# A minibinder for a fungal lysine-specific permease

The starting design is a three-helix, 67-residue minibinder against a lysine-specific permease from Hypocreomycetidae, possibly just one domain of it.

Target: MALLATFQAHLVYSLVTFFRLEREASSLLPQIMMNTQELACAAARKGIACVAEQDGARPAWESWIAAEAKRRTLFTMCLLDSALLTHDGLPTHLATELRGLPAPASKSLWESRSRLDWQVVYDAHLAEWPEGGLRIDELWPMPKDLSEGEVDKRRSRVDAWLEDLDEFGTMIYAVTSGTHGT

Starting design: SEEEEERVRRAFDEFKRKLRRTDPDDGERAFRLFLEFLREAFGDPSERFVAYLARFLPPDDAREVLR

Co-folded model of the target and the binder:
């Protein structure tokens, strides 16, 4: 609840600032976005990843959907912030506080219609990802100190993740690839 | 409107097609393609863009679980 309320306030602030104060207030927009993003990350930090997810096990559906929803809410704020800041010609930053979080789940998982369907899809996901699902920071620019084998493995993991994306995941991929590596 | 929704869909499909052909190491191009999509679909940042992003927010049942 606190994270959703924070996101709704962020949307309202963004609309009011952009619509009413667009040109005169553009220099303040980066600070407003960063303050809101920091508050959102702090509010979400508990429960943003399930213990079972970190252990490579299937979580309870209720725990997983709550964690995935929190993650998608934070990622949506990042999409909005990046678009608004870039429109005004301002520098953009993806929050480093997102490091280690699961990337948006596959289309098949997110769009499952029942708990039973979700369980089947999740177990297939675990079999596909024996070393753990993709983390959001694996989409960031590649560290320069990775070996050739580590680079190949990371690219292979990203390619697999790309195969079953919805529109949301596609946008997150594009934004994270370009905005964090300065 | 139906014309606006179709414009968004066409712009997204073109964005996805170009993104698939982009070098994975060329993140600046990936981001430029995203910005081109936004401009083609919505013009300047707008209420329509924010409404579009709101479609990806968690459903009501996710709110129920979070309670």
């Amino acid at each position: 609840m606190a994270l959703l309320a924070t996101f709704q306030a962020h949307l309202v602030y963004s609309l009011v600032t952009f619509f009413r104060l667009e040109r005169e207030a553009s220099s303040l927009l980066p600070q407003i976005m960063m303050n809101t993003q920091e508050l959102a990350c702090a509010a979400a930090r508990k429960g943003i990843a399930c213990v079972a997810e970190q252990d490579g096990a299937r979580p309870a559906w209720e725990s997983w959907i709550a964690a995935e929803a929190k993650r998608r809410t934070l990622f949506t704020m990042c999409l909005l912030d990046s678009a608004l800041l870039t429109h005004d010609g301002l520098p953009t930053h993806l929050a480093t506080e997102l490091r280690g979080l699961p990337a948006p789940a596959s289309k098949s998982l997110w769009e499952s219609r029942s708990r039973l369907d979700w369980q089947v899809v999740y177990d297939a996901h675990l079999a596909e990802w024996p070393e753990g699902g993709l983390r959001i920071d694996e989409l960031w620019p590649m560290p320069k100190d990775l070996s050739e084998g580590e680079v190949d493995k990371r690219r292979s993991r990203v390619d697999a993740w790309l195969e079953d994306l919805d529109e949301f995941g596609t946008m997150i991929y594009a934004v994270t690839s370009g905005t964090h590596g300065t | 409107s139906e014309e606006e929704e179709e414009r968004v869909r066409r712009a997204f499909d073109e964005f996805k097609r170009k993104l698939r052909r982009t070098d994975p190491d060329d993140g600046e191009r990936a981001f430029r393609l995203f910005l081109e999509f936004l401009r083609e679909a919505f013009g300047d940042p707008s209420e329509r863009f924010v409404a579009y992003l709101a479609r990806f927010l968690p459903p009501d049942d996710a709110r129920e679980v979070l309670r």

All structures and outcomes here are computed, not measured.

Residues belong to the binder unless labelled as the target's. Helices 1 and 2 lay Phe12, Phe15, Leu19, Ala30 and Phe34 along the target's helix from Glu167 to Val175. Helix 3 sets Phe49 and Leu53 against target Leu80, and loop residue Asp25 forms a salt bridge with target Arg155.

## Trial 1

Problem: Is F37M/P45S/F56L tolerated without loss of predicted affinity?

Solution: No, predicted affinity falls. Met37 gains packing on target Met171, but Ser45 abandons proline's contacts with target Phe18, Leu84 and His87. In helix 3, Leu56 keeps only target Phe168, losing Glu167 and Met171. Either loss could be responsible.

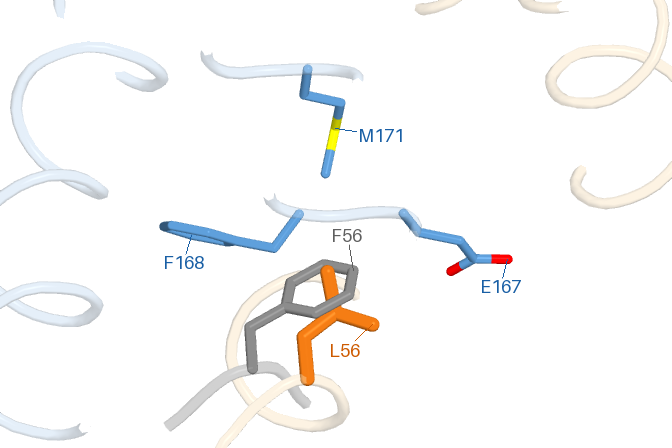
F56L beside target Glu167, Phe168 and Met171, with the old side chain gray, the new orange and target residues blue. These views use one predicted model apiece and draw its polar contacts as dashes; some don't hold up in repeat predictions, and the text doesn't count them.

## Trial 2

Problem: What consequence does V50K/L66Q/R67D have for binding?

Solution: Predicted binding becomes far weaker, and no reliable pose emerges. Val50 in helix 3 rested on target Leu11 and Leu15, a greasy spot probably unsuited to charged lysine, though the tail substitutions may contribute.

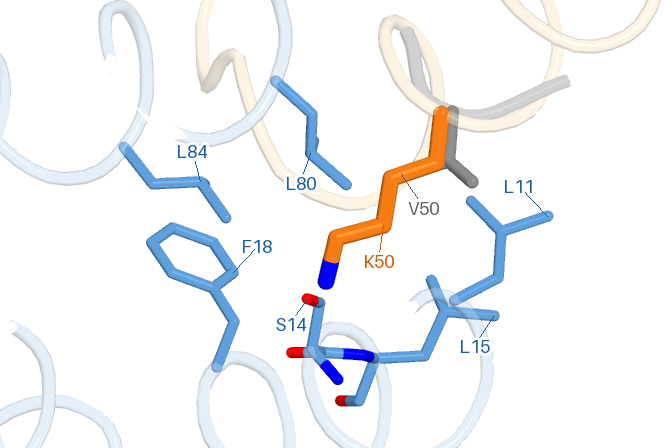
V50K, laid onto the earlier pose, near target Leu11, Leu15 and Phe18.

## Trial 3

Problem: Could I trouble you to assess whether P24R makes a better or a worse binder?

Solution: A better one, by prediction. Loop residue Pro24 only grazed target Tyr173, whereas arginine forms a salt bridge with target Asp159 and packs on Leu162. Its length and charge plausibly suit this acid beside a hydrophobic neighbour. P24R enters the working design.

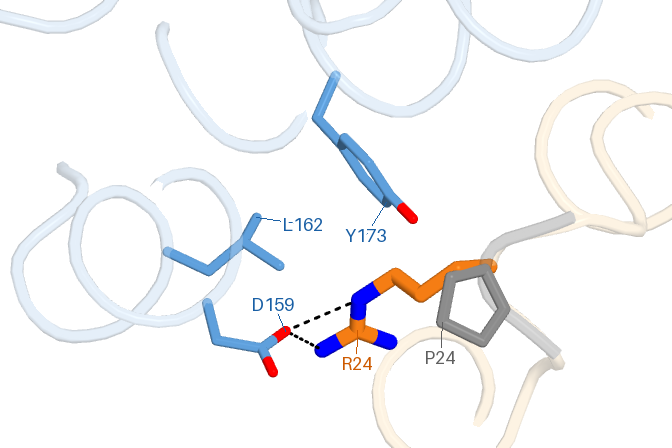
P24R with target Asp159, Leu162 and Tyr173.

## Trial 4

Problem: Does predicted affinity survive Y52H/A62M/V65G?

Solution: No, it drops sharply. His52 keeps the hydrogen bond to target Glu167 but loses packing on Met171. In the tail, Gly65 surrenders valine's contacts with target Trp61, Glu62 and Ile65, while Met62 only brushes the surface. Lost packing is a likely cause.

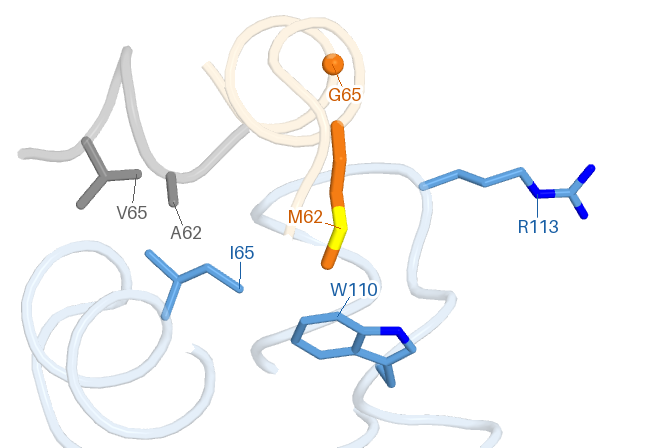
A62M/V65G near target Ile65, Trp110 and Arg113, with the old binder laid onto the new pose.

## Trial 5

Problem: What does S46I do to binding?

Solution: Modelled binding becomes much weaker. Loop residue Ser46 had no stable contact; isoleucine packs on target Phe18 and Phe19, but Pro45 loses target His87 and Pro58 loses target Trp110. The branched side chain may unsettle the loop.

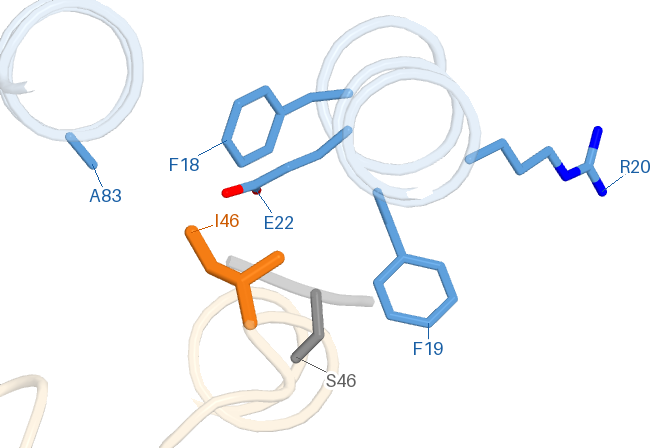
S46I near target Phe18, Phe19 and Arg20.

## Trial 6

Problem: Does L66R make a better or a worse binder?

Solution: Neither; the prediction stays comparable. The tail trades leucine's packing on target Ala66 for a glancing contact with target Trp61, suggesting that the leucine contributes little.

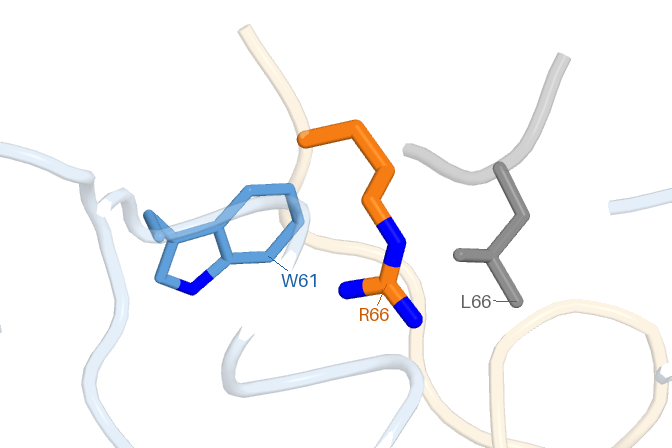
L66R near target Trp61, with the old binder laid onto the new pose.

## Trial 7

Problem: Is F31Y tolerated?

Solution: Yes, with predicted affinity essentially unchanged. The helix 2 ring keeps target Val175 and Thr179 and exchanges Ser82 for Gly178. The added hydroxyl apparently fits without helping.

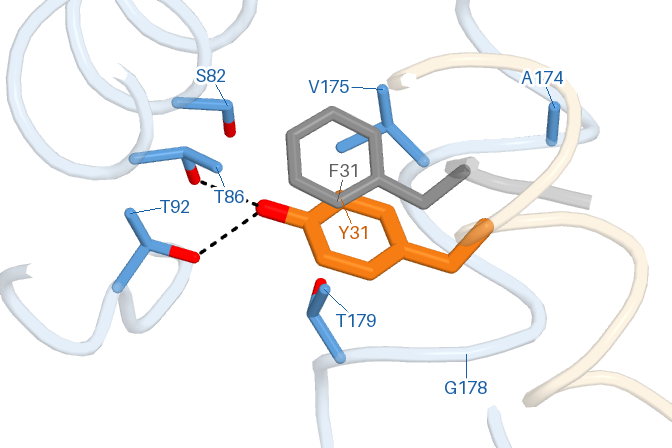
F31Y among target Ser82, Val175, Gly178 and Thr179.

## Trial 8

Problem: What consequence does D44G/S46I/L66R have?

Solution: Hardly any for predicted binding. Gly44 and Pro45 lose target His87, and Arg66 finds no lasting partner, but Ile46 now packs on target Leu80 and Leu84. Flexible glycine may let the loop accommodate isoleucine, although its role is not isolated.

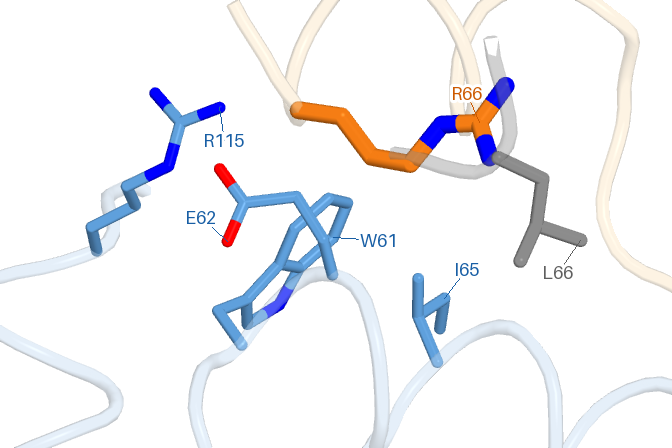
L66R near target Trp61, Glu62 and Ile65, with the old binder laid onto the new pose.

## Trial 9

Problem: Would you judge the G27F/E47D/L66V variant better or worse?

Solution: Far worse, as modelled. In helix 2, Phe27 packs on target Ser177 while Ala30 loses target Ala174, so the ring may wedge the helices apart. Asp47 remains peripheral and Val66 loses target Ala66, leaving the blame uncertain.

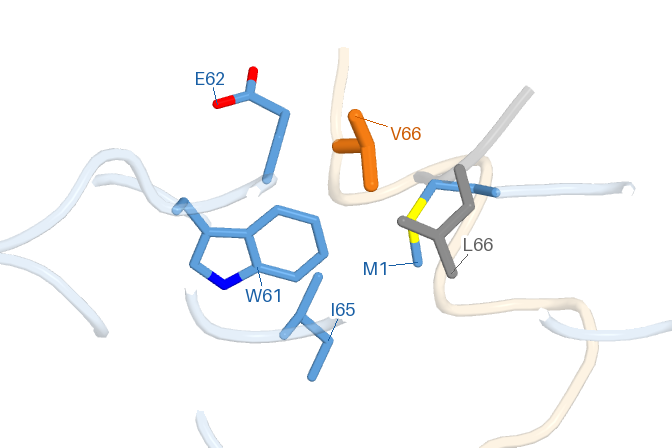
L66V near target Met1, Trp61 and Ile65, with the old binder laid onto the new pose.

## Trial 10

Problem: Is F15R tolerated without loss of affinity?

Solution: No, the predicted loss is large, and the binder has no dependable pose. Phe15 in helix 1 covered target Thr170 and Ala174. Arginine probably forces a charge where a nonpolar ring fits.

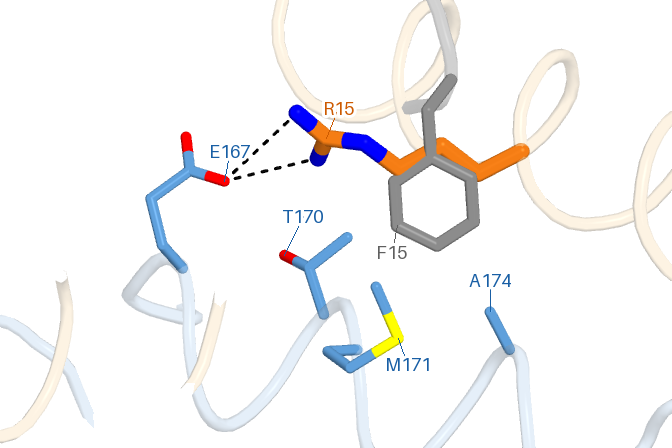
F15R beside target Glu167, Thr170, Met171 and Ala174.

## Trial 11

Problem: How does A41G/D61P/A62V affect binding?

Solution: Computed binding stays about the same. None of these helix 2 and tail positions holds the target before or after, which may explain the tolerance.

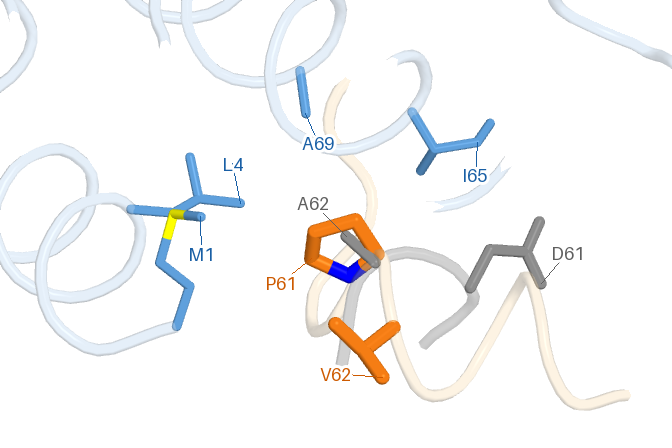
D61P/A62V near target Met1, Leu4, Ile65 and Ala69.

## Trial 12

Problem: Could you assess whether L19Q/A30R/L66H makes a better or a worse binder?

Solution: A worse one, by prediction. Gln19 and Arg30 both lose target Ala174, and His66 loses target Ala66. Arg30 packs on target Tyr173 and hydrogen-bonds to Ser177, but polar side chains seem a poor exchange for nonpolar cover over target Ala174.

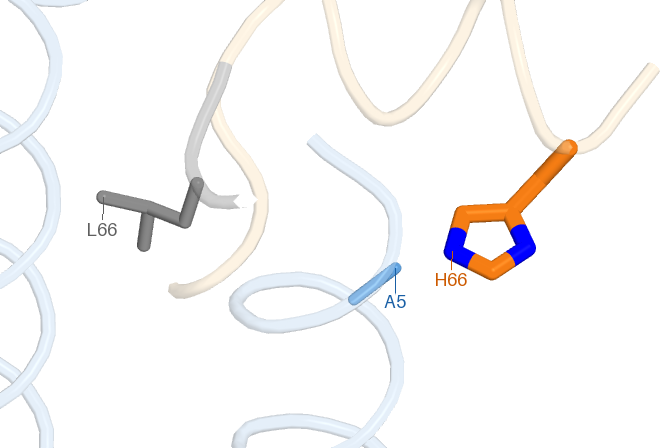
L66H near target Ala5, with the old binder laid onto the new pose.

## Trial 13

Problem: Is F15Y/A30S/L53I tolerated?

Solution: No, predicted affinity falls steeply and the pose becomes uncertain. Tyr15 and Ser30 add hydroxyls at positions that faced target Ala174, while Ile53 reshapes a helix 3 side chain that met target Thr76. These positions may demand a close fit, but their effects cannot be separated.

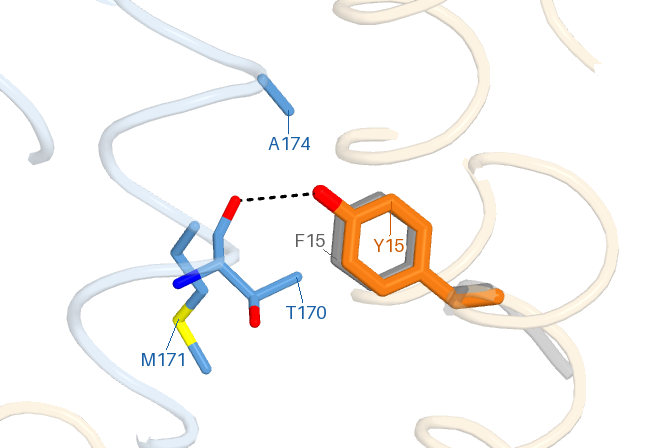
F15Y beside target Thr170, Met171 and Ala174.

## Trial 14

Problem: What consequence does R9E/P58S/L66R have for binding?

Solution: Predicted binding becomes stronger. Glu9 in helix 1, like the arginine before it, has no stable contact. Ser58 releases target Ala69 and Trp110, and Arg66 packs on target Trp61. Nearby, Phe56 gains a backbone hydrogen bond to target Arg72, Leu57 meets target Phe168 and Pro59 meets target Ile65, though Tyr52 loses its bond to target Glu167.

Removing proline may let the end of helix 3 settle differently. L66R alone was neutral, and neither partner is isolated. All three join the working design.

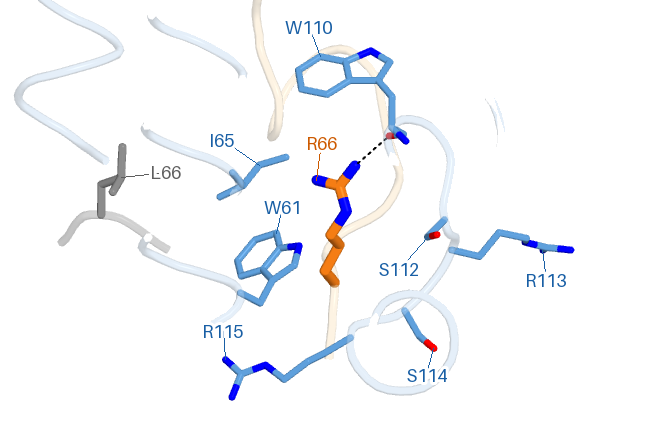
L66R near target Trp61, Ile65 and Trp110, with the old binder laid onto the new pose.

## Trial 15

Problem: Does D13R/K16R/D44G make a better or a worse binder?

Solution: Neither; it is predicted to be comparable. In helix 1, Arg16 adds hydrogen bonds to target Thr170 and the Leu165 backbone, while Arg13 and loop residue Gly44 hold nothing. Such bonds may merely replace bonds to water.

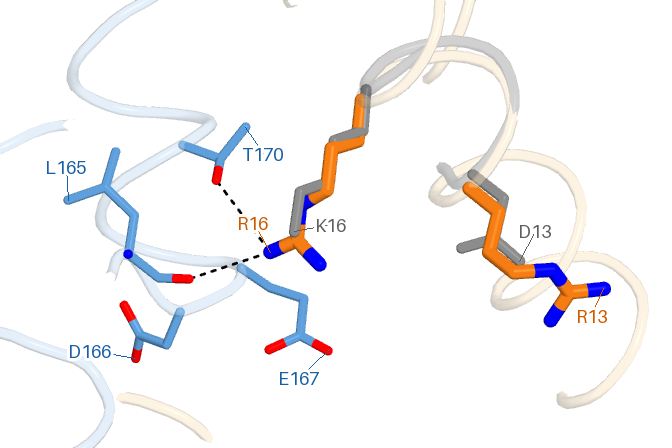
D13R/K16R near target Leu165, Asp166, Glu167 and Thr170.

## Trial 16

Problem: Is S46I tolerated in the current working design?

Solution: No, predicted affinity again drops sharply. Ile46 packs on target Phe19, while Pro45 loses target Leu84 and His87. Loop disturbance is plausible, but losing target His87 cannot explain everything, since that also happened in trial 8.

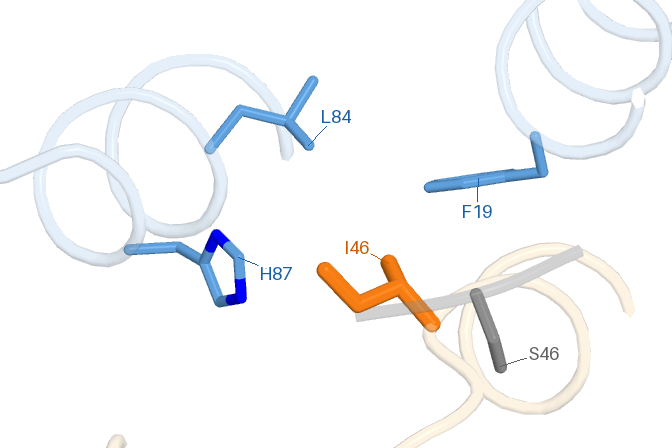
S46I with target Phe19, Leu84 and His87.

## Trial 17

Problem: What does D23P do to binding?

Solution: Next to nothing, as computed. Neither side chain engages the target, and the loop apparently accepts proline's rigidity.

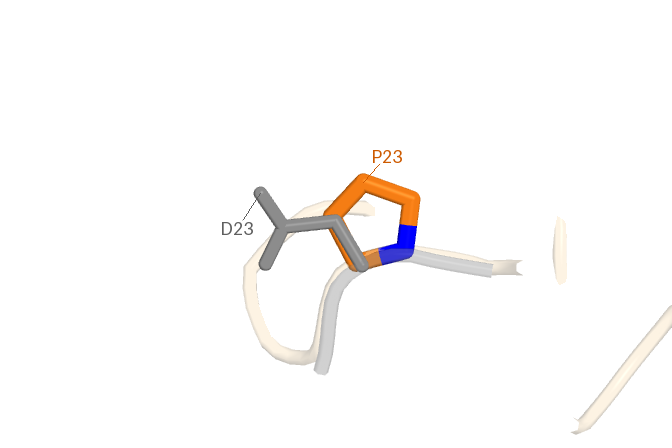
D23P, with no target residue close enough to draw.

## What this target wants

The best design comes from trial 14 and carries R9E/P24R/P58S/L66R. It is predicted to bind far better than the start, with a confidently modelled interface.

Final design: SEEEEERVERAFDEFKRKLRRTDRDDGERAFRLFLEFLREAFGDPSERFVAYLARFLSPDDAREVRR

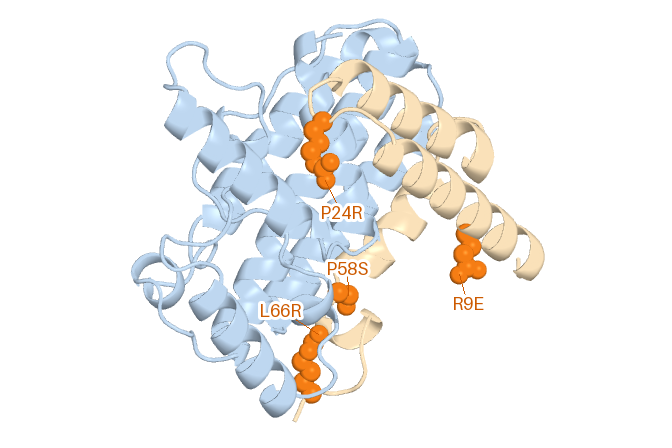
The final complex, with the target pale blue, the binder pale orange and side chains that differ from the start as orange spheres.

The predictions favor a nonpolar core. Phe12, Phe15, Leu19, Ala30 and Phe34 cover the target helix around Thr170 and Ala174, while Phe49, Val50, Leu53, Phe56 and Leu57 pack against target residues including Leu80, Phe168 and Met171. Position 31 accepts phenylalanine or tyrosine.

Around that core they favor complementary charges: Arg24, Asp25 and Glu47 pair with target Asp159, Arg155 and Arg20 respectively. Only the arginine's benefit is shown by a single substitution. Glu9, Ser58 and Arg66 are favored as a set.

They disfavor arginine at 15 and isoleucine alone at 46. Combined substitutions also caution against polar side chains at 19, 30 and 50, bulk at 27, and giving up the packing of Pro45, Tyr52 or Phe56. In these models, an added contact is no guarantee of a gain when existing packing is lost.